# Examining a minibinder against a transcriptional repressor, one swap at a time

Our starting design is a helical minibinder of 91 residues that rests its first and third helices against a transcriptional repressor from Candidatus Nealsonbacteria. Every structure and binding effect discussed here is a computed prediction, not a measurement.

The target: MITIMKERITPQKTFIISYLRNVKTHPTAEEVYEAAKRSMPKISRGTVYRILGELKKRGDIKAILTKGFVHFDADTSPHSHFICEACGKVIDVSGICSKCGILKNKKLKVGKINYYNIHFYGKCKNCMLRLQKRT

The starting design: DAEELIDGLRFLREWAELMVDVIADEDDPDARELRAMFGRLERVLRAARRARGSDRLRRLYARFLRDFDEFVDAYRDYMKRLLRRRARRRR

A model of the two together, with the target as the first chain:
């Protein structure tokens, strides 16, 4: 059973939610902290990290794990991300697999699927160009 | 209250654990130091859970925040170096 405590609405939480909803990047926790600190210079790193964890736990934002860092996305709707294994950049992938066979596979006995997310892993264009330049 | 403070520290410790897990396969001196700093965070959290009285809890809470801040800075610097090193090791 999940115990739901009364949630406080603070200026810090409001800023972080608004920031994440207004950027198209997938900021790391540190990038969110730097943005929050510019607006609220006395905010602690601990406060930012706790708010991000709370928002993720509630489902208000998504976390995307990359090499060494956690990135955040306020768009919780189904969509895809590309994650560069070389530099860690997270990029939105436009287009949805409208005819994905997995969604139509009747052998999947998992119940009703409400949404899905697809994460692609590889090397981004910049990292590929650097590799080609060196070969 | 005390429960809220401890829950806050638990969230931060979970962040630090994720970072240590990322470098679990690294065995250079800096990686070992990061793991030692995580161990210190865990010891401070355990002491905070046992703390009697609000003054001691608040001091341990503040120490944890300072230690966490130092850990994240060190981790970020380490990861910059590690990723640059991996980018240079091509075949």
């Amino acid at each position: 059973m999940i115990t739901i405590m009364k949630e406080r609405i603070t200026p810090q939480k409001t800023f972080i939610i608004s920031y994440l909803r207004n950027v198209k990047t997938h900021p790391t926790a540190e990038e969110v902290y730097e943005a929050a600190k510019r607006s609220m210079p006395k905010i602690s790193r601990g406060t930012v990290y706790r708010i991000l964890g709370e928002l993720k736990k509630r489902g208000d934002i998504k976390a995307i794990l990359t090499k060494g860092f956690v990135h955040f996305d306020a768009d919780t709707s189904p969509h895809s991300h590309f994650i560069c294994e070389a530099c860690g950049k997270v990029i939105d992938v436009s287009g949805i697999c409208s005819k994905c066979g997995i969604l139509k596979n009747k052998k999947l006995k998992v119940g009703k699927i409400n949404y899905y997310n697809i994460h692609f892993y590889g090397k981004c264009k910049n990292c590929m160009l650097r590799l080609q330049k060196r070969t | 209250d005390a429960e809220e403070l401890i829950d806050g520290l638990r969230f931060l410790r979970e962040w630090a654990e994720l970072m240590v897990d990322v470098i679990a396969d690294e065995d250079d001196p800096d990686a070992r130091e990061l793991r030692a700093m995580f161990g210190r965070l865990e010891r401070v959290l355990r002491a905070a859970r046992r703390a009697r009285g609000s003054d001691r809890l608040r001091r341990l809470y503040a120490r944890f925040l300072r230690d966490f801040d130092e850990f994240v800075d060190a981790y970020r610097d380490y990861m910059k170096r590690l990723l640059r090193r991996r980018a240079r090791r091509r075949r």

From binder helix 1, W15 nestles among the target's A29, Y49, V70 and F72, while L12 lies against target G46 and R50. From helix 3, D69 and D73 form salt bridges with the target's R45, and F68 leans on target R45 and Y49. Further along that helix, Y75 and M79 meet a target loop at G68 and F69.

We compare each mutant with the template, meaning the best design so far. Swaps are always made in the binder.

## 1. M19F

M19, in helix 1, rests against the target's Y49, and this swap trades its flexible chain for an aromatic ring. A quick check on M19F: gain, loss, or wash?

A predicted loss, so the template stays. F19 still touches Y49, and binder L83 now reaches target F69. These contacts don't explain the drop, though a rigid ring may fit less comfortably than methionine.

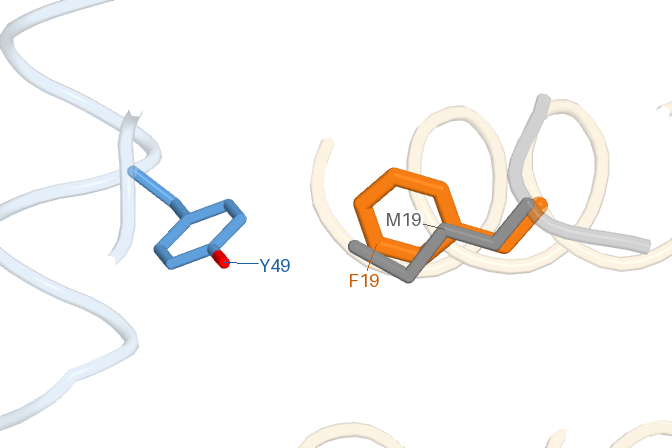
M19F beside target Y49, with the old side chain in gray, the new one in orange and the target's residues in blue. Dashes in these pictures mark polar contacts in a single prediction; a bond that most other predictions lack is treated as absent in the text.

## 2. L12K

L12 lies against the target's G46 and R50, and lysine brings a positive charge to that part of helix 1. Which better describes the L12K mutant: a stronger predicted binder than the template, or a weaker one?

A far weaker one, by prediction, and it is dropped. The mutant cannot be placed reliably on the target. Lysine probably spoils a nonpolar contact while setting its charge beside the positive R50.

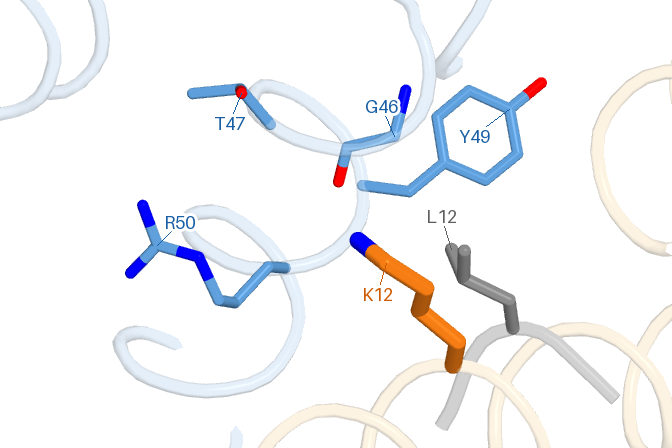
L12K with target G46, T47, Y49 and R50.

## 3. D69W

D69, in helix 3, holds the target's R45 through a salt bridge, close packing and a hydrogen bond involving the backbone. Does D69W weaken or strengthen the modelled association?

It greatly weakens the modelled association, and we keep aspartate. No trustworthy arrangement of the complex emerges. The likely trouble is that tryptophan removes a negative partner for R45 and adds a bulky ring system in its place.

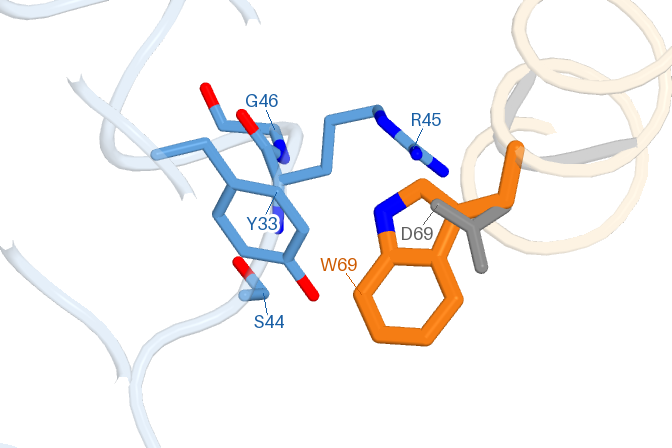
The D69W mutant laid onto the earlier design's pose, with target Y33, S44, R45 and G46.

## 4. G8F

G8, in helix 1, only grazes the target's R50. Phenylalanine puts a large side chain where there was none. Is G8F an upgrade?

No, it is predicted to be a steep downgrade, and glycine stays. The binder's position becomes uncertain, so we have no new contacts to read. Perhaps the helix passes too close to the target here to leave room for a ring.

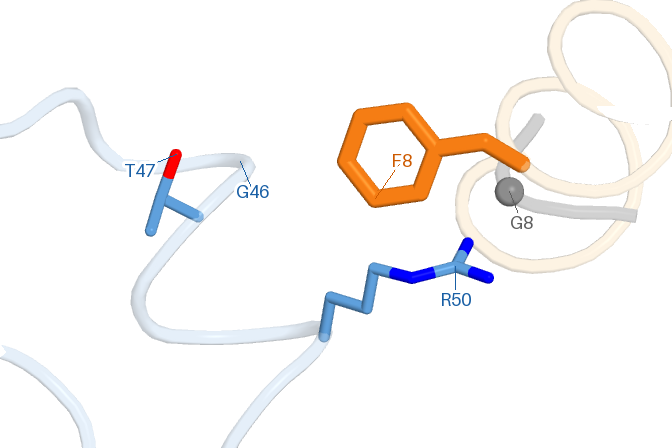
G8F with target G46, T47 and R50.

## 5. M79K

M79, in helix 3, sits against the target's loop residue F69. Lysine is similarly long but ends in a charge. True or false: M79K strengthens predicted binding.

False; computed binding gets much weaker, and the swap is discarded. There is no dependable model of this complex, but a phenylalanine neighbor plausibly suits nonpolar methionine better than a group that prefers water. The target's nearby K67 may also repel lysine.

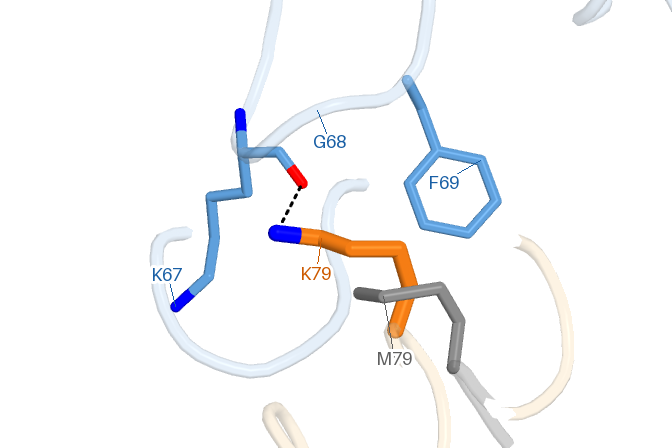
M79K with target K67, G68 and F69.

## 6. G8S

Back at G8 and its faint contact with target R50, serine offers a small polar side chain. Is G8S likely to harm binding?

Yes, the prediction is that it does, so glycine remains. S8 still only brushes R50. Binder F11 and L12 pick up target K57 and Y49 respectively, but binder D69 loses its backbone hydrogen bond with target R45. With serine costly and phenylalanine much more so, we can infer that added bulk here disturbs how the binder sits.

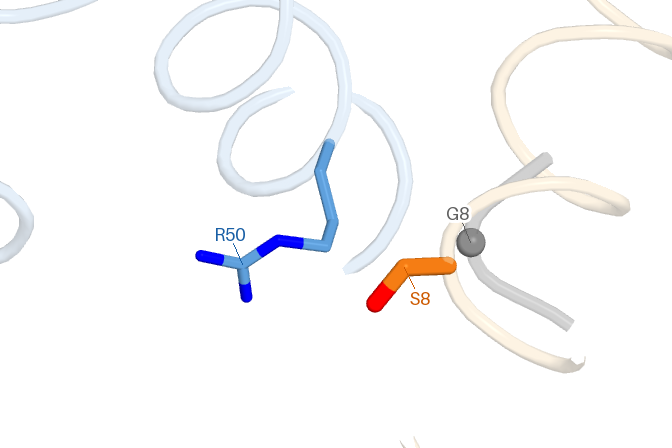
G8S with target R50.

## 7. R86E

R86, late in helix 3, lies near the target's K67, positive beside positive. Glutamate reverses the binder's charge. What should we expect from R86E: gain, loss, or wash?

A computed loss, leaving the template unchanged. E86 does form a salt bridge with K67. Binder L12 also gains target Y49, and binder D73 no longer sits near the like charge of target E30. All of that looks favorable, so the contacts do not account for the result.

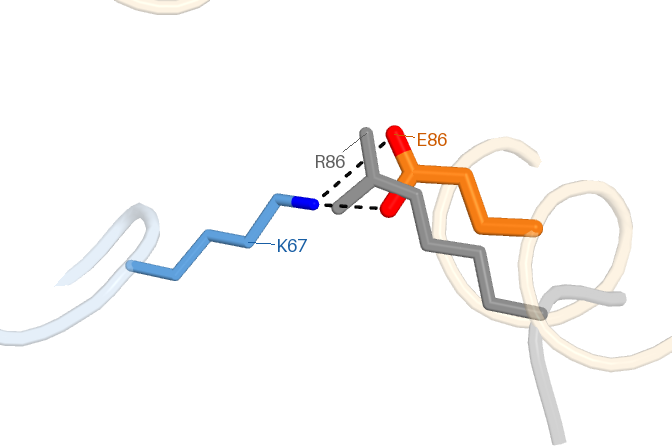
R86E with target K67.

## 8. Y61I

Y61, in helix 3, makes a hydrogen bond to the target's R50. Isoleucine is shorter, branched and nonpolar. Is the Y61I mutant expected to bind more strongly than the template, or more weakly?

More weakly, the prediction says, and tyrosine is kept. The modelled placement is too doubtful to interpret. Isoleucine's side chain cannot form a hydrogen bond, so losing the link to R50 is a reasonable explanation.

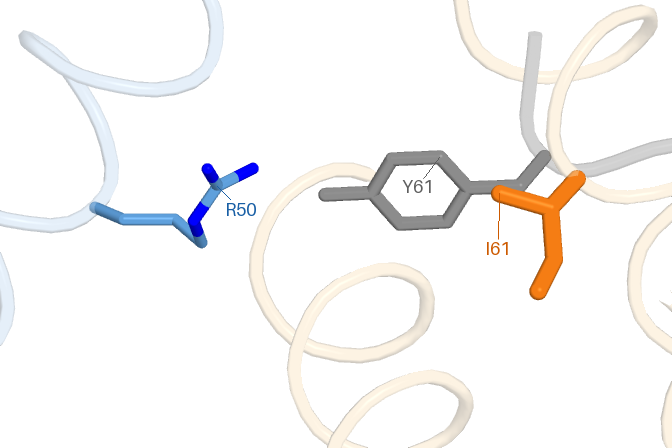
Y61I with target R50.

## 9. Y75L

Y75, in helix 3, lies against the target's G68 and hydrogen bonds to its backbone. Does Y75L weaken or strengthen the predicted association?

It weakens the predicted association sharply and is not carried forward. No convincing bound arrangement appears. Leucine remains hydrophobic but has neither tyrosine's reach nor its hydroxyl, which probably fastens this helix to the target's loop.

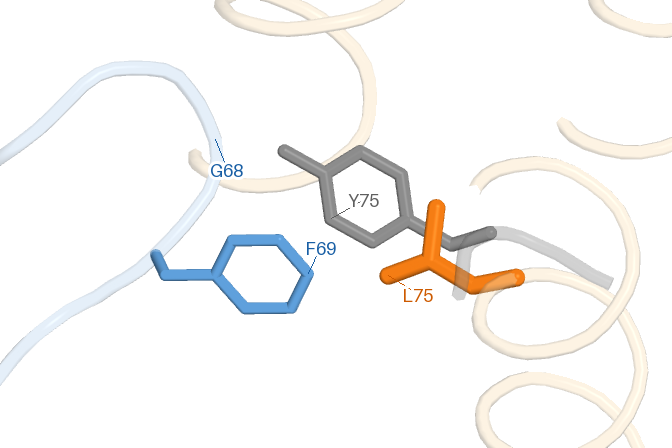
Y75L with target G68 and F69.

## 10. M79W

We return to M79, the neighbor of target F69, this time with a large aromatic side chain. Is M79W an upgrade?

No, a predicted downgrade, so methionine stays. W79 spreads across target K67, G68 and F69, yet touching more of the loop brings no benefit. Taken with M79K, this suggests that the site suits a flexible, nonpolar side chain of moderate size and tolerates extra bulk better than a positive charge.

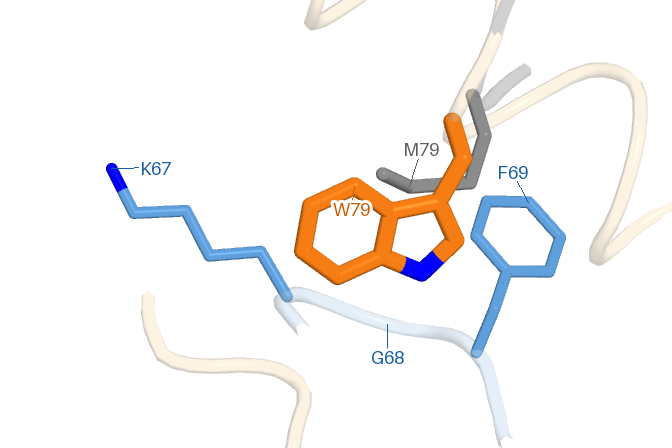
M79W with target K67, G68 and F69.

## 11. L12M

L12 contacts target G46 and R50. Methionine keeps the position nonpolar but is longer and unbranched. True or false: L12M improves computed binding.

False; predicted binding gets weaker, and we retain leucine. M12 keeps both neighbors, but other contacts shift. Binder F11 gains target E54 and K57, and binder R10 approaches the like charge of K57. Meanwhile binder W15 loses target A29, binder F68 loses target R45, and binder D73 parts from target E30. Since lysine also does poorly, leucine's shape and nonpolar character may both help seat the helix.

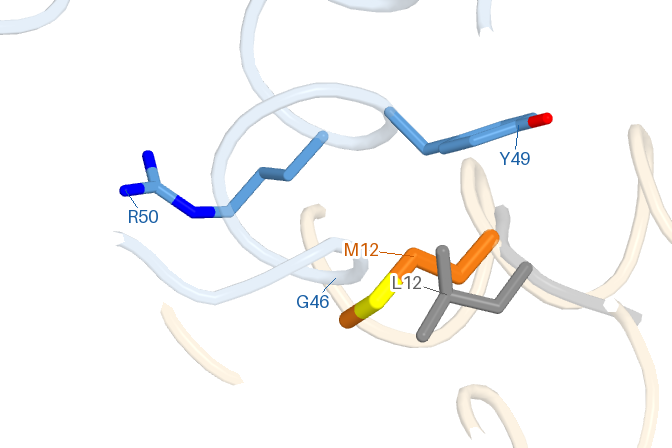
L12M with target G46, Y49 and R50.

## 12. D73F

D73, in helix 3, has mixed surroundings: a salt bridge with target R45 and a like charge nearby in target E30. Phenylalanine removes the charge altogether. Is D73F likely to be harmful to binding?

Yes, it is predicted to be harmful, and aspartate stays. F73 hardly reaches R45. Binder F68 loses its contact with that arginine, and binder D69 its backbone hydrogen bond to it, although binder R76 gains a salt bridge with target E34. The hold on R45 seems to matter more than relief from E30.

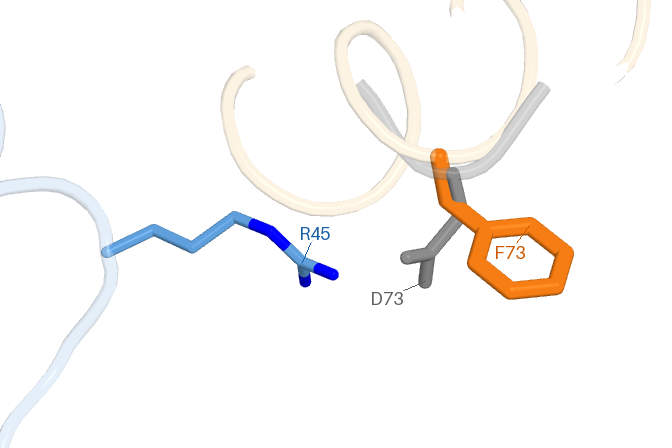
D73F with target R45.

## 13. R86L

Consider R86 again, close to the positive K67 of the target, now replaced by uncharged leucine. A quick call on R86L: gain, loss, or wash?

A loss in predicted binding, so arginine remains. L86 makes only glancing contact with K67, and binder D73 is no longer close to target E30. Again the contacts offer no explanation. Since both reversing and removing the charge hurt, arginine may contribute through the binder's own helix or its overall charge.

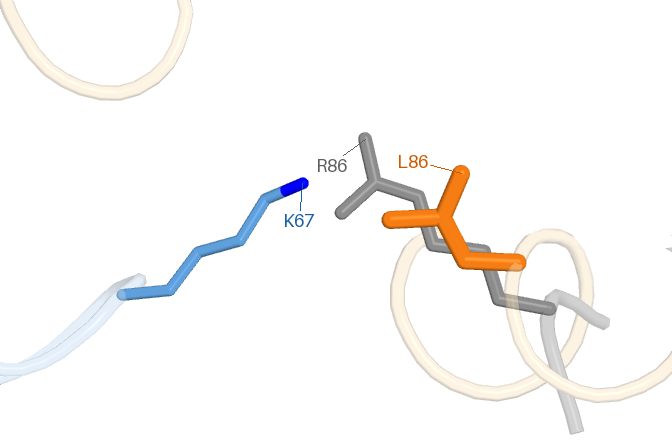
R86L with target K67.

## 14. W15S

W15, in helix 1, touches target A29, Y49, V70 and F72 and hydrogen bonds to the backbone of Y49. Serine is small and polar. Which describes W15S: a stronger predicted binder than the template, or a weaker one?

A much weaker predicted binder, which we set aside. Where it would sit on the target is unclear. Serine presumably leaves a hydrophobic pocket empty and is too short to replace the hydrogen bond from tryptophan's ring nitrogen.

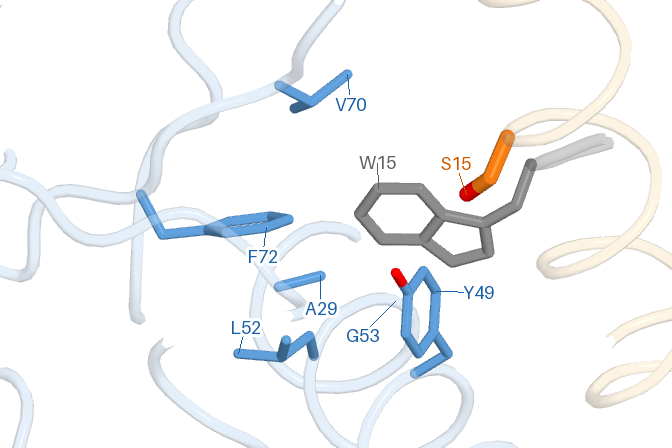
W15S with target A29, Y49, L52, G53, V70 and F72.

## 15. R76T

R76, in helix 3, forms a salt bridge with target E30 while lying near the positive R45 of the target. Threonine is short and neutral. Does R76T weaken or strengthen the computed association?

It strengthens the computed association, and this mutant becomes the template. T76 settles against target F69, while binder L12 gains target Y49 and binder L83 gains target K67. Removing the repulsion beside R45 and adding this packing probably outweigh the lost salt bridge.

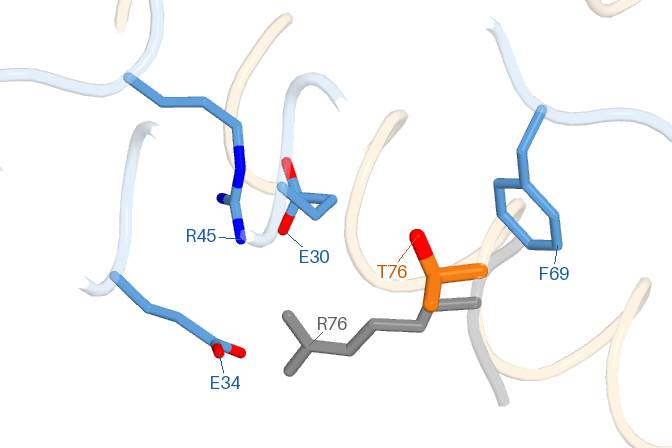
R76T with target E30, E34, R45 and F69.

## 16. L65D

In the template, which now carries T76, the binder's L65 on helix 3 only skims target S44 and G46. Aspartate introduces a negative charge. Is L65D an upgrade?

Yes, a predicted upgrade, and D65 joins T76 in the template. D65 forms a salt bridge with target R50, and binder Y61 hydrogen bonds to the same arginine, as it does in the starting design. Binder F11 gains target E54 and K57, and binder D73 is no longer near target E30. The likely benefit is that an underused leucine becomes a charge partner for R50.

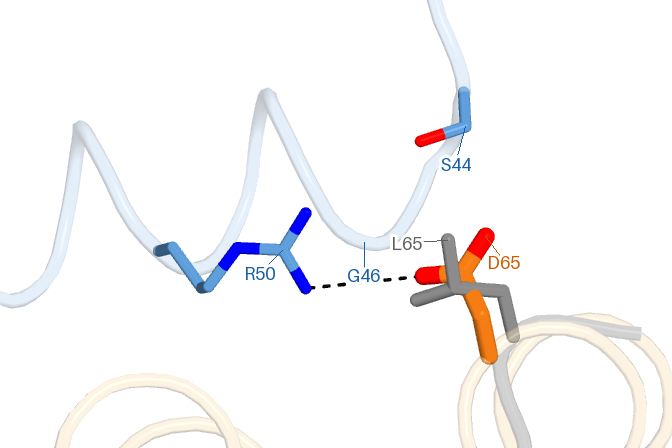
L65D with target S44, G46 and R50.

## 17. F11I

In this template, F11 on helix 1 lies against the target's E54 and K57. Isoleucine replaces the ring with a smaller, branched hydrocarbon. True or false: F11I strengthens modelled binding.

True, predicted binding improves, and the template takes I11 alongside D65 and T76. I11 contacts target R50 and G53, and binder E14 gains a salt bridge with target K57, although binder R90 comes near the like charge of target K67. Isoleucine may fit better over the small G53 while leaving K57 free to pair with E14.

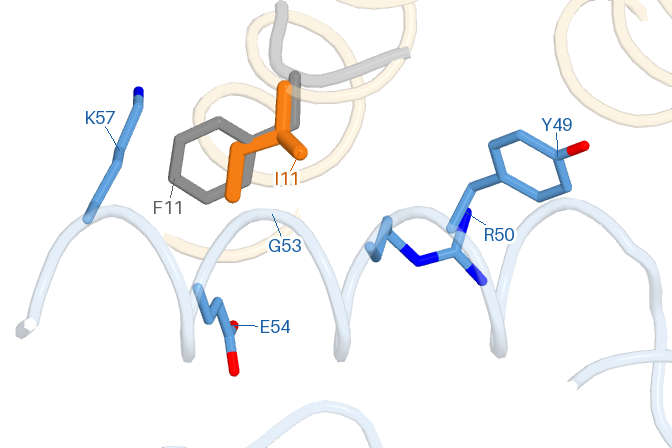
F11I with target Y49, R50, G53, E54 and K57.

## 18. K80R

K80, in helix 3, has no consistent contact with the target. Arginine keeps the positive charge but spreads it over a broader tip. Is K80R likely to harm binding?

No, it is predicted to be about neutral, and the template keeps lysine. R80 finds no lasting partner on the target either, which is probably why this conservative swap matters so little.

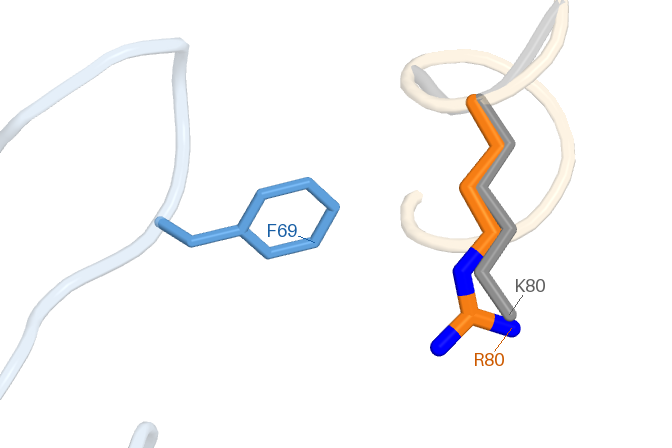
K80R with target F69, the old binder laid onto the new pose.

## What the target wants from a binder

The best design overall carries R76T, L65D and F11I. It is predicted to bind far better than the starting design, and its interface is modelled with confidence.

Its sequence: DAEELIDGLRILREWAELMVDVIADEDDPDARELRAMFGRLERVLRAARRARGSDRLRRLYARFDRDFDEFVDAYTDYMKRLLRRRARRRR

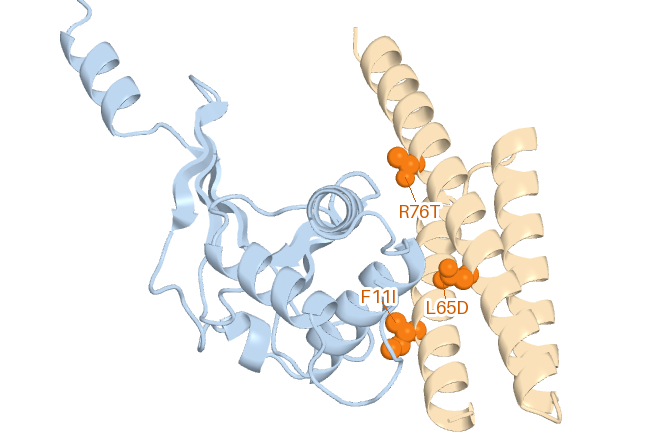
The whole final complex, with the target in pale blue, the binder in pale orange and the side chains that differ from the start as orange spheres.

On binder helix 1, the predictions favor tryptophan at 15, filling the pocket formed by target A29, Y49, V70 and F72. Beside it they favor branched nonpolar side chains, leucine at 12 and isoleucine at 11, against the target helix that bears G46 and G53. Glycine at 8 does better than either replacement tried.

On binder helix 3, they favor partners for the target's arginines: aspartates at 69 and 73 for R45, and aspartate at 65 with tyrosine at 61 for R50. Facing the target's loop, they prefer a hydrogen-bonding tyrosine at 75, a small neutral threonine at 76 and a flexible methionine at 79.

The predictions argue against positive charge at binder positions 12, 76 and 79, extra bulk at 8, 19 and 79, and hydrophobic replacements for the arginines' partners. They also favor keeping the binder's R86 over glutamate or leucine, so an added salt bridge or a removed repulsion is worth having only when the design as a whole is predicted to benefit.